The target is an isochorismatase-like domain-containing protein from Lactococcus.

Target sequence: MTKALLVIDLQNGVGPLFEFEKIIQNINQRICEFREKAEPIIFIQHQSVGLAEGSEPWQFVSELAIKPDDIVIAKTQGNAFYKTELKQTLDNLGIDALEICGAQTEYCVDATVKAAYYAGYQISVTPNAFSTVDTQEFPASKINKFYWGMWSWLSESSPLV

Starting minibinder: SRRRFREFRREMREFFGDRFPEFMEAFDRFEEALERGEDEREAAERLIREFDRAMLYAYDNEDFSAEEMKFLYKFNLEFDELMMEFEEELEQ

A model of the two together, with the target as the first chain:
Amino acid sequence: MTKALLVIDLQNGVGPLFEFEKIIQNINQRICEFREKAEPIIFIQHQSVGLAEGSEPWQFVSELAIKPDDIVIAKTQGNAFYKTELKQTLDNLGIDALEICGAQTEYCVDATVKAAYYAGYQISVTPNAFSTVDTQEFPASKINKFYWGMWSWLSESSPLV
Amino acid sequence: SRRRFREFRREMREFFGDRFPEFMEAFDRFEEALERGEDEREAAERLIREFDRAMLYAYDNEDFSAEEMKFLYKFNLEFDELMMEFEEELEQ
């Protein structure tokens, strides 16, 4: 089982994320653990009208433990596999399991988790390493709790079918 | 895809019954939009947002048993797959 860490959309214009300081600390710790084991890490960087390539909002947050020679894959849709180099990169690295973290919980993280599941990867989400913004209707904490339950169920269900 | 869409709606109705009419209303609005000739991609994007909102509302306002939560998660996954297929058909 060859595993990679996928770090989704930790960029200045993505937020304000609920519990950002806790989330980024947990993500950086996990990055450190993957580096110690020489396991691949892939950073996803979203582009959109509000996240134009080269702009300050598009740049990774300064707190992120990314290095200049790390793998970065750009995307324009929520699903990080859609019309990107992600699948080919994972194939070249011989990856069959993905651990996923980042933002936003109900958008890019969820879309990418489900796409990875359907593509046949063994999936997991890094505990306490994903978040989103409060909305008028739902606090981010409730959104995070629902999707954590969903992804936990999904990862346990892979072997059943 | 019409058969899959009909089957999905039936399963949702069996699970939720009359407790959360927002799900069926969202599907009705989607079908009405298509019948009126509205932009199909725009209608699909609206349905996705309405479905996700209704899902979170139901979660926040109902004490689901562990078994019911598995069913709710199954619906969330199946809806995503259903809408992916619909949108792929639009790219032709």
């Amino acid at each position: 089982m060859t595993k990679a860490l996928l770090v989704i959309d930790l960029q200045n214009g993505v937020g304000p994320l609920f519990e950002f300081e806790k989330i980024i600390q947990n993500i950086n710790q996990r990055i450190c653990e993957f580096r110690e084991k020489a396991e691949p890490i892939i950073f996803i960087q979203h582009q959109s009208v509000g996240l134009a390539e080269g702009s300050e909002p598009w740049q990774f947050v300064s707190e992120l433990a990314i290095k200049p020679d790390d793998i970065v894959i750009a995307k324009t849709q929520g699903n990080a596999f859609y019309k990107t180099e992600l699948k080919q990169t994972l194939d070249n690295l011989g990856i069959d399991a993905l651990e996923i973290c980042g933002a936003q919980t109900e958008y890019c993280v969820d879309a990418t988790v489900k796409a990875a599941y359907y593509a046949g990867y063994q999936i997991s989400v890094t505990p306490n390493a994903f978040s989103t913004v409060d909305t008028q209707e739902f606090p981010a904490s409730k959104i995070n709790k629902f999707y954590w339950g969903m992804w936990s169920w999904l990862s346990e269900s892979s072997p059943l079918v | 895809s019409r058969r899959r869409f009909r089957e999905f709606r039936r399963e949702m109705r069996e699970f939720f019954g009359d407790r959360f009419p927002e799900f069926m209303e969202a599907f009705d609005r989607f079908e009405e939009a298509l019948e009126r000739g509205e932009d199909e991609r725009e209608a699909a994007e609206r349905l996705i947002r309405e479905f996700d909102r209704a899902m979170l509302y139901a979660y926040d306002n109902e004490d689901f048993s562990a078994e019911e939560m598995k069913f709710l998660y199954k619906f969330n996954l199946e809806f995503d797959e259903l809408m992916m297929e619909f949108e792929e058909e639009l790219e032709q």

All structures and effects on binding here are computed predictions, not measurements.

## Variant 1

The edits are E45Q, N61D, Y73F and L77I, and predicted binding worsens sharply. Binder positions 45 and 61 make no lasting contact. On the binder's helix 4, Phe73 keeps tyrosine's packing against target Phe146, Gly149, Met150 and Trp153. Ile77 gains a backbone hydrogen bond to target Tyr118 but loses leucine's packing on Tyr117 and Tyr118. Its earlier branching may fit this aromatic patch poorly. The starting design remains the template.

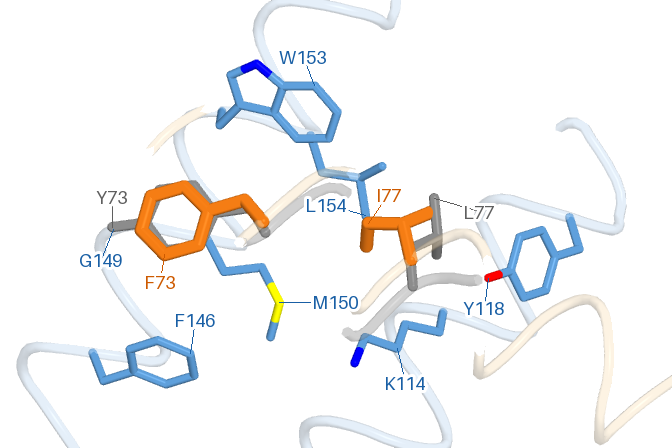
L77I and Y73F beside target Tyr118, Met150 and Trp153, with old side chains gray, new ones orange and target residues blue. Here and below, any dashes link polar atoms that lie close in one sampled model; only those that persist from model to model count as bonds in the text.

## Variant 2

Modelled binding after R53N and N76S deteriorates. On helix 3, Asn53 gives up arginine's salt bridge to target Glu137. On helix 4, Ser76 preserves asparagine's hydrogen bond to target Lys114. Binder Tyr73 trades Phe146 and Gly149 for contacts that include a hydrogen bond to Asp110. The lost salt bridge could matter, but neither edit is isolated. Neither is kept.

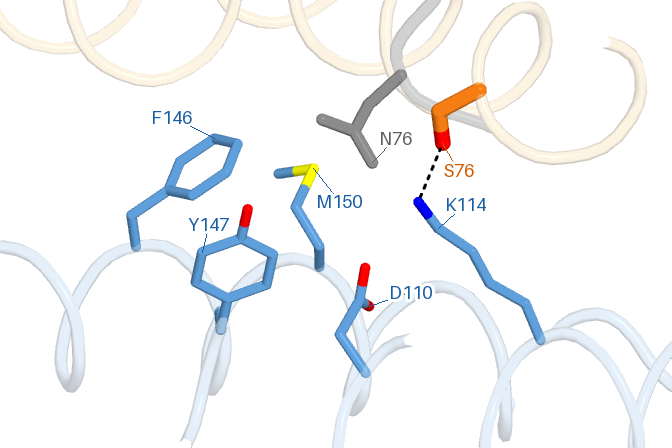
N76S with target Asp110, Lys114 and Phe146.

## Variant 3

Bottom line on L72H and L77F: much poorer predicted binding. The variant has no reliable placement on the target. In the template, Leu72 rests on target Phe146, and Leu77 lies among Lys114, Tyr117, Tyr118, Met150, Trp153 and Leu154. A polar histidine and a bulky phenyl ring may both fit these largely nonpolar sites badly. The template stays.

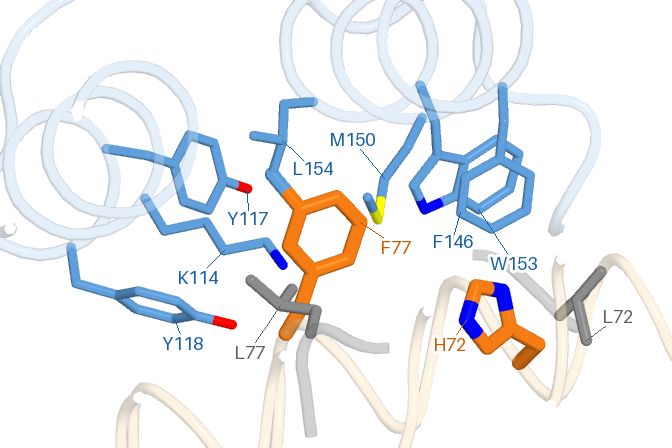
L77F and L72H with target Tyr117, Tyr118 and Phe146.

## Variant 4

L56F, Y57R, K74E and L77M probably leave the binder holding the target less tightly. Phe56 extends leucine's contacts from target Phe138 and Phe146 to Ile143 and Tyr147. Arg57 replaces a glancing touch on Phe138 with a salt bridge to Glu137, and Glu74 lies closer against Trp153 than lysine does. Met77, however, loses Met150 and Trp153, which may outweigh the gains. The edits are dropped.

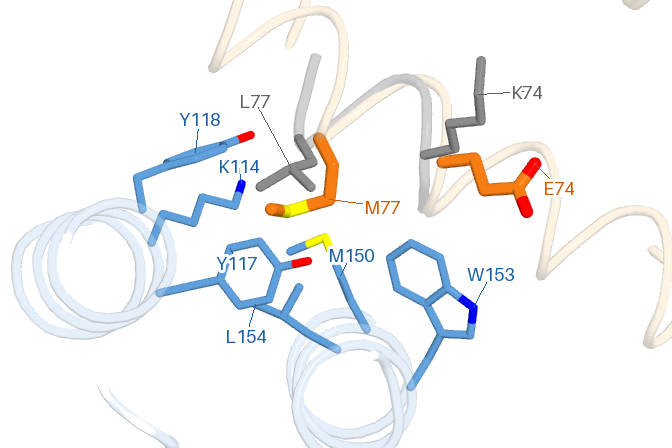
L77M and K74E with target Tyr118, Met150 and Trp153.

## Variant 5

For R53N with E81K, the prediction is that binding improves. Asn53 again forfeits the Glu137 salt bridge and only grazes target Phe138, so that bridge appears dispensable. Lys81 lies against target Tyr118, as glutamate does. A positive charge may suit the aromatic ring better, but the contacts do not explain the gain. This variant becomes the template.

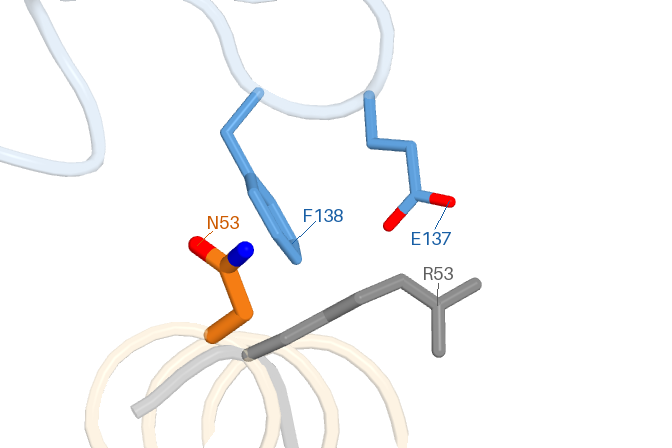
R53N with target Glu137 and Phe138.

## Variant 6

Computed binding after R41Y and N76S deteriorates greatly. Arg41, on helix 3, has no stable partner, whereas Tyr41 meets target Gln77 and Tyr82. Ser76 retains the hydrogen bond to Lys114. Binder Asp52 pairs with Lys114 and Tyr147 but also approaches the like-charged Asp110, and binder Glu91 loses its hydrogen bond to Tyr82. These shifts may cost more than the new ring provides. The template is unchanged.

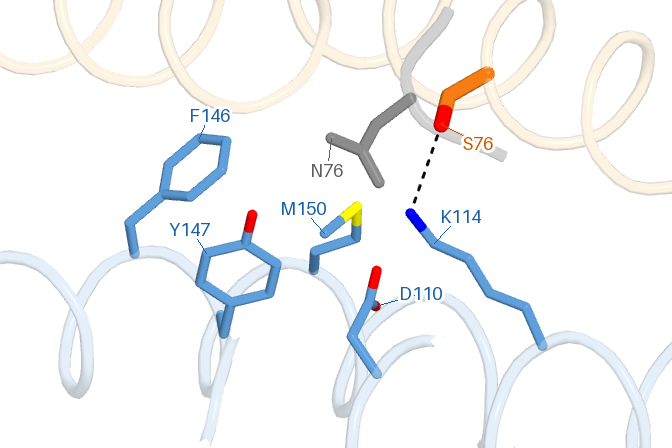
N76S with target Asp110, Lys114 and Tyr147.

## Variant 7

Bottom line on R49L, D52V, Y57F and F71Q: improved predicted binding. On helix 3, Leu49 loses arginine's faint contact with target Tyr107. Val52 brushes Tyr147, where aspartate brushes both Tyr147 and Glu106. Phe57 skims Phe138 as tyrosine does, position 71 stays out of contact, and binder Leu72 settles on Phe146. Removing a negative charge near Glu106 plausibly helps, though no edit can be credited alone. All four enter the template.

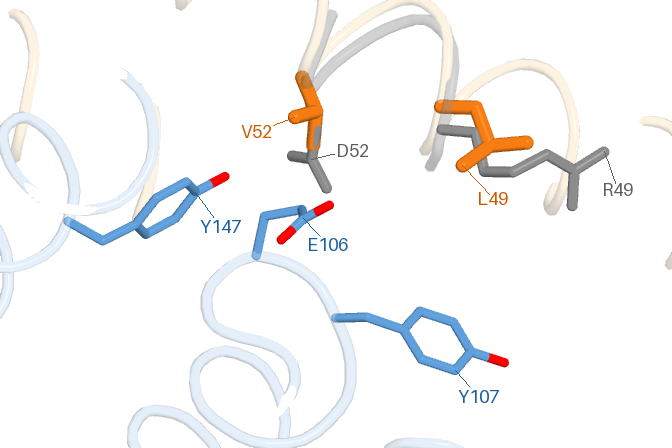
D52V and R49L with target Glu106, Tyr107 and Tyr147.

## Variant 8

Y73R and N76S are expected to leave the binder far weaker, and no dependable complex emerges. The template's Tyr73 covers target Phe146, Gly149, Met150 and Trp153, while Asn76 bonds to Lys114 and touches Met150. Earlier variants with Ser76 still dock, so the likelier cause is a charged, flexible arginine replacing a ring on a hydrophobic surface. Both edits are discarded.

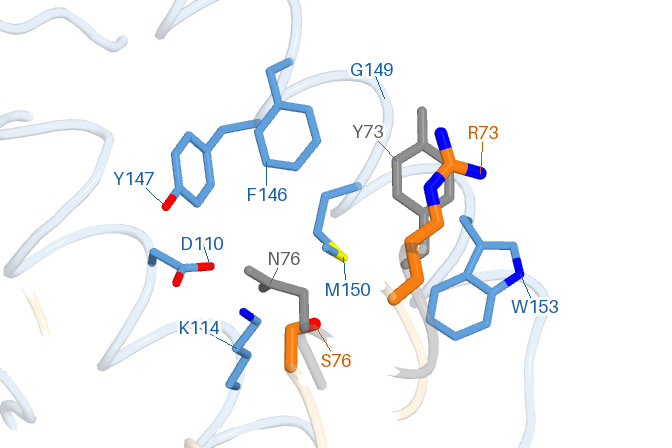
Y73R and N76S with target Lys114, Met150 and Trp153.

## Variant 9

With R41F, K70L, Y73R and L77Q, predicted binding worsens drastically. Again the binder cannot be placed with confidence. In the template, Arg41 grazes target Tyr82 and Lys70 leans on Trp153, while Tyr73 and Leu77 share the patch around Met150 and Trp153. Making both of those side chains strongly polar probably undermines the hydrophobic center of the interface. The template stands.

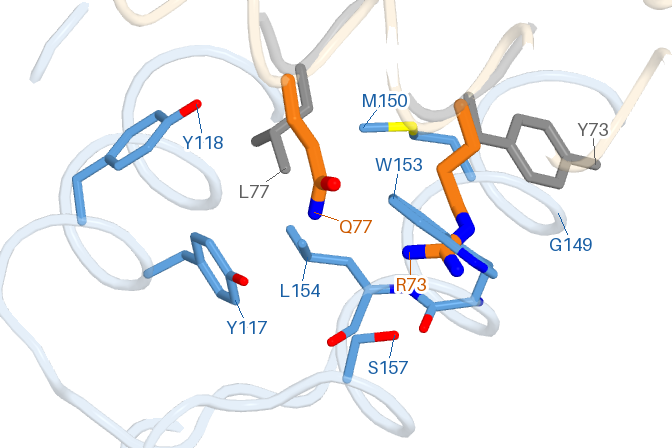
L77Q and Y73R with target Tyr118, Met150 and Trp153, the variant overlaid on the earlier design's pose.

## Variant 10

Modelled binding after K74D and E91R falls steeply. Asp74 still touches target Trp153. At the end of helix 4, Arg91 stays against target Tyr82 and Lys83 but lacks glutamate's hydrogen bond to the former and salt bridge to the latter. Binder Leu77 also slips off Met150 and Trp153. Putting a positive charge beside Lys83 is a plausible contributor. Neither edit is carried forward.

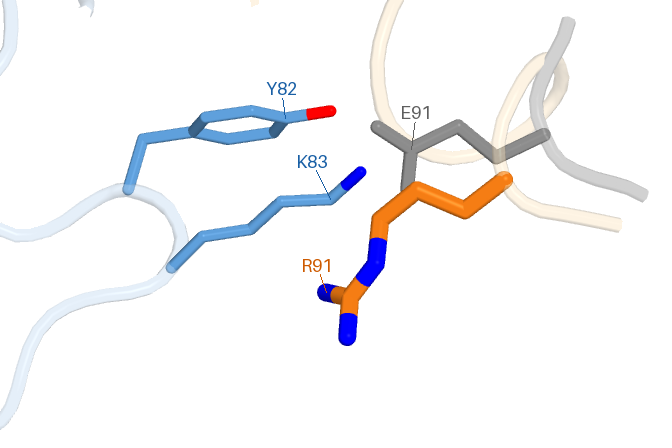
E91R with target Tyr82 and Lys83.

## Variant 11

Bottom line on E45N and N76S: better predicted binding. Position 45 makes no lasting contact before or after. Ser76 keeps the Lys114 hydrogen bond and gives up asparagine's contact with Met150. Binder Phe57 now lies on target Glu137 and Phe138, and Tyr59 on Lys142. Binder Tyr73 leaves Phe146 and Gly149, and its hydroxyl bonds to Asp110 and Trp151.

The smaller serine may make room for this shift. Since N76S also appears in variants that fare worse, any benefit seems to depend on the surrounding sequence. Both edits join the template.

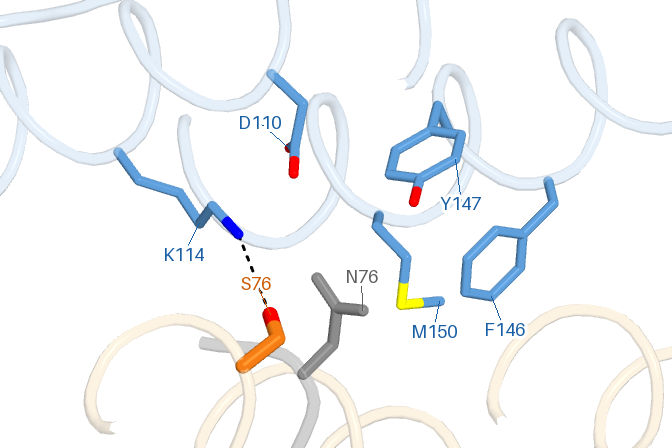
N76S with target Asp110, Lys114 and Met150.

## Variant 12

D60E and Y73F probably weaken binding. On helix 3, Glu60 keeps aspartate's salt bridge to target Lys142 and also reaches Phe138. Phe73 has no hydroxyl to offer Asp110 and Trp151, and its ring moves from Lys114 and Tyr147 back toward Phe146 and Gly149. With the salt bridge intact, the missing hydrogen bonds are the more likely cause. The template is retained.

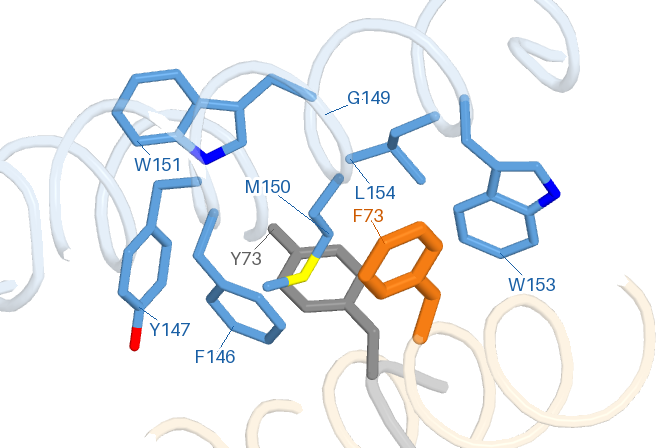
Y73F with target Phe146, Tyr147 and Trp151.

## Variant 13

For Y73F, D80L, E87R and E88Q, the prediction is much worse binding, with no trustworthy docked structure. Besides the Tyr73 hydroxyl, the edits remove Asp80, which forms a salt bridge with target Lys114 despite lying near Asp110. Binder Glu87 skims target Gln77 and Tyr82, and Glu88 rests on Tyr82. Stripping these acids from a helix that faces Lys114 and Lys83 may compound the loss of the hydroxyl. Nothing is kept.

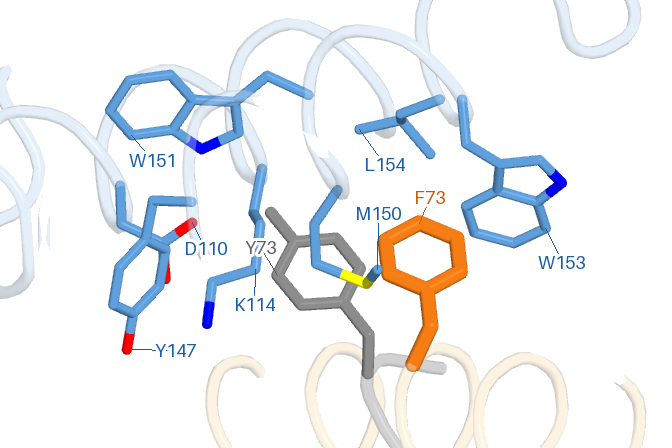
Y73F with target Asp110, Lys114 and Trp151, the variant overlaid on the earlier design's pose.

## Variant 14

Computed binding after R41Y and Y73F deteriorates markedly. Tyr41 loses arginine's slight contact with target Gln77. Phe73 holds only Met150 and Trp153, without tyrosine's hydrogen bonds. Farther along helix 4, Met84 and Glu88 leave target Tyr82, and Glu91 no longer packs against Lys83, suggesting that this end of the helix loosens. The template stays.

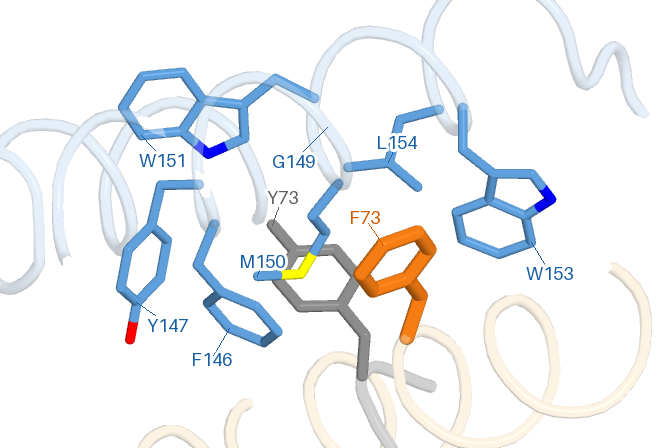
Y73F with target Met150, Trp151 and Trp153.

## Variant 15

Bottom line on E22R and Y73F: far poorer predicted binding. On helix 2, Arg22 forms a salt bridge with target Glu137, where glutamate has no partner. Phe73 sits on Phe146, Met150 and Trp153, again without the bonds to Asp110 and Trp151. Binder Leu49 loses Tyr107, and Phe57 loses Glu137 and Phe138. The new bridge apparently cannot compensate, and the edits are dropped.

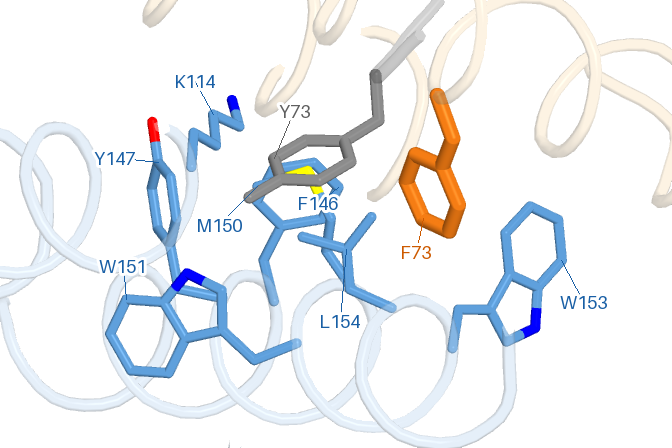
Y73F with target Phe146, Trp151 and Trp153.

## Variant 16

K70F and E87L probably leave the binder holding the target about as tightly. Phe70 keeps lysine's contact with target Trp153 and adds Leu154. Leu87 packs against Tyr82, which glutamate only skims. Meanwhile binder Tyr73 loses Trp153 and Tyr59 loses Lys142, so the gains and losses may cancel. The template is not replaced.

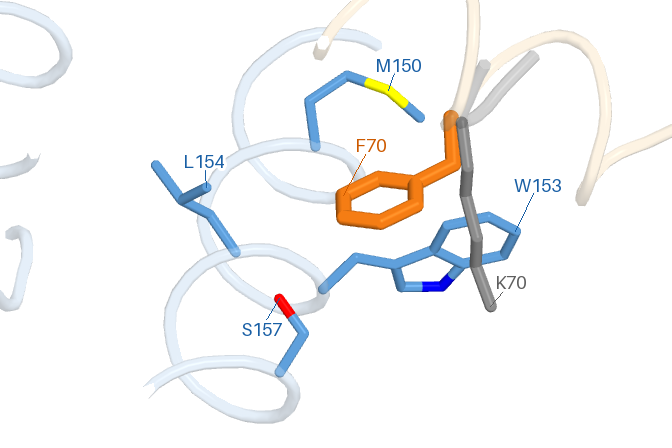
K70F with target Trp153 and Leu154.

## The final design

The best design is variant 11, carrying E45N, R49L, D52V, R53N, Y57F, F71Q, N76S and E81K. It is predicted to bind far better than the start, with a confidently modelled interface.

Final sequence: SRRRFREFRREMREFFGDRFPEFMEAFDRFEEALERGEDEREAANRLILEFVNAMLFAYDNEDFSAEEMKQLYKFSLEFDKLMMEFEEELEQ

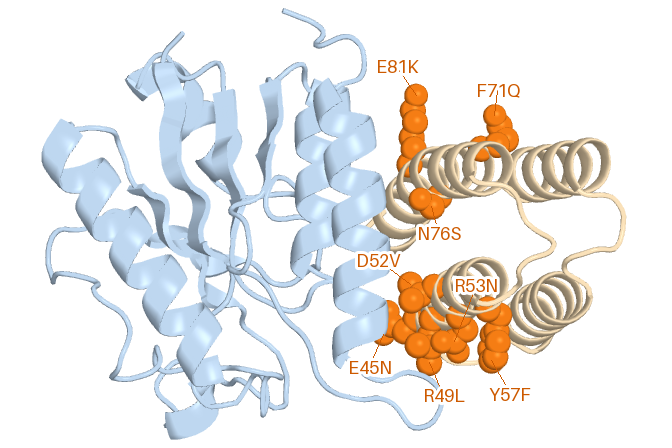
The final complex, with the target pale blue, the binder pale orange and side chains that differ from the start as orange spheres.

## What this target wants

The predictions favor an interface carried by binder helices 3 and 4. Position 73 favors tyrosine, its ring against target Tyr147, Met150 and Trp153 and its hydroxyl bonded to Asp110 and Trp151. Position 77 favors leucine against Lys114, Tyr117 and Tyr118. Every variant replacing either residue fares worse, although each also carries other edits.

On helix 3, the favored design lays nonpolar or aromatic side chains at 55, 56, 57 and 59 over the patch formed by target Phe138, Ile143 and Phe146. Uncharged Leu49 and Val52 face Tyr107 and Glu106. Around this packing, binder acids meet target lysines: Asp60 with Lys142, Asp80 with Lys114, and Glu91 with Lys83. A small polar residue at 76 also bonds to Lys114.

The predictions argue against arginine at 73, a different shape or a polar group at 77, and removing the acids at 80 and 91. Aromatic residues at 41 appear only in much poorer variants. A salt bridge to target Glu137 seems unnecessary, and extra hydrophobic bulk at 70 and 87 brings no predicted gain.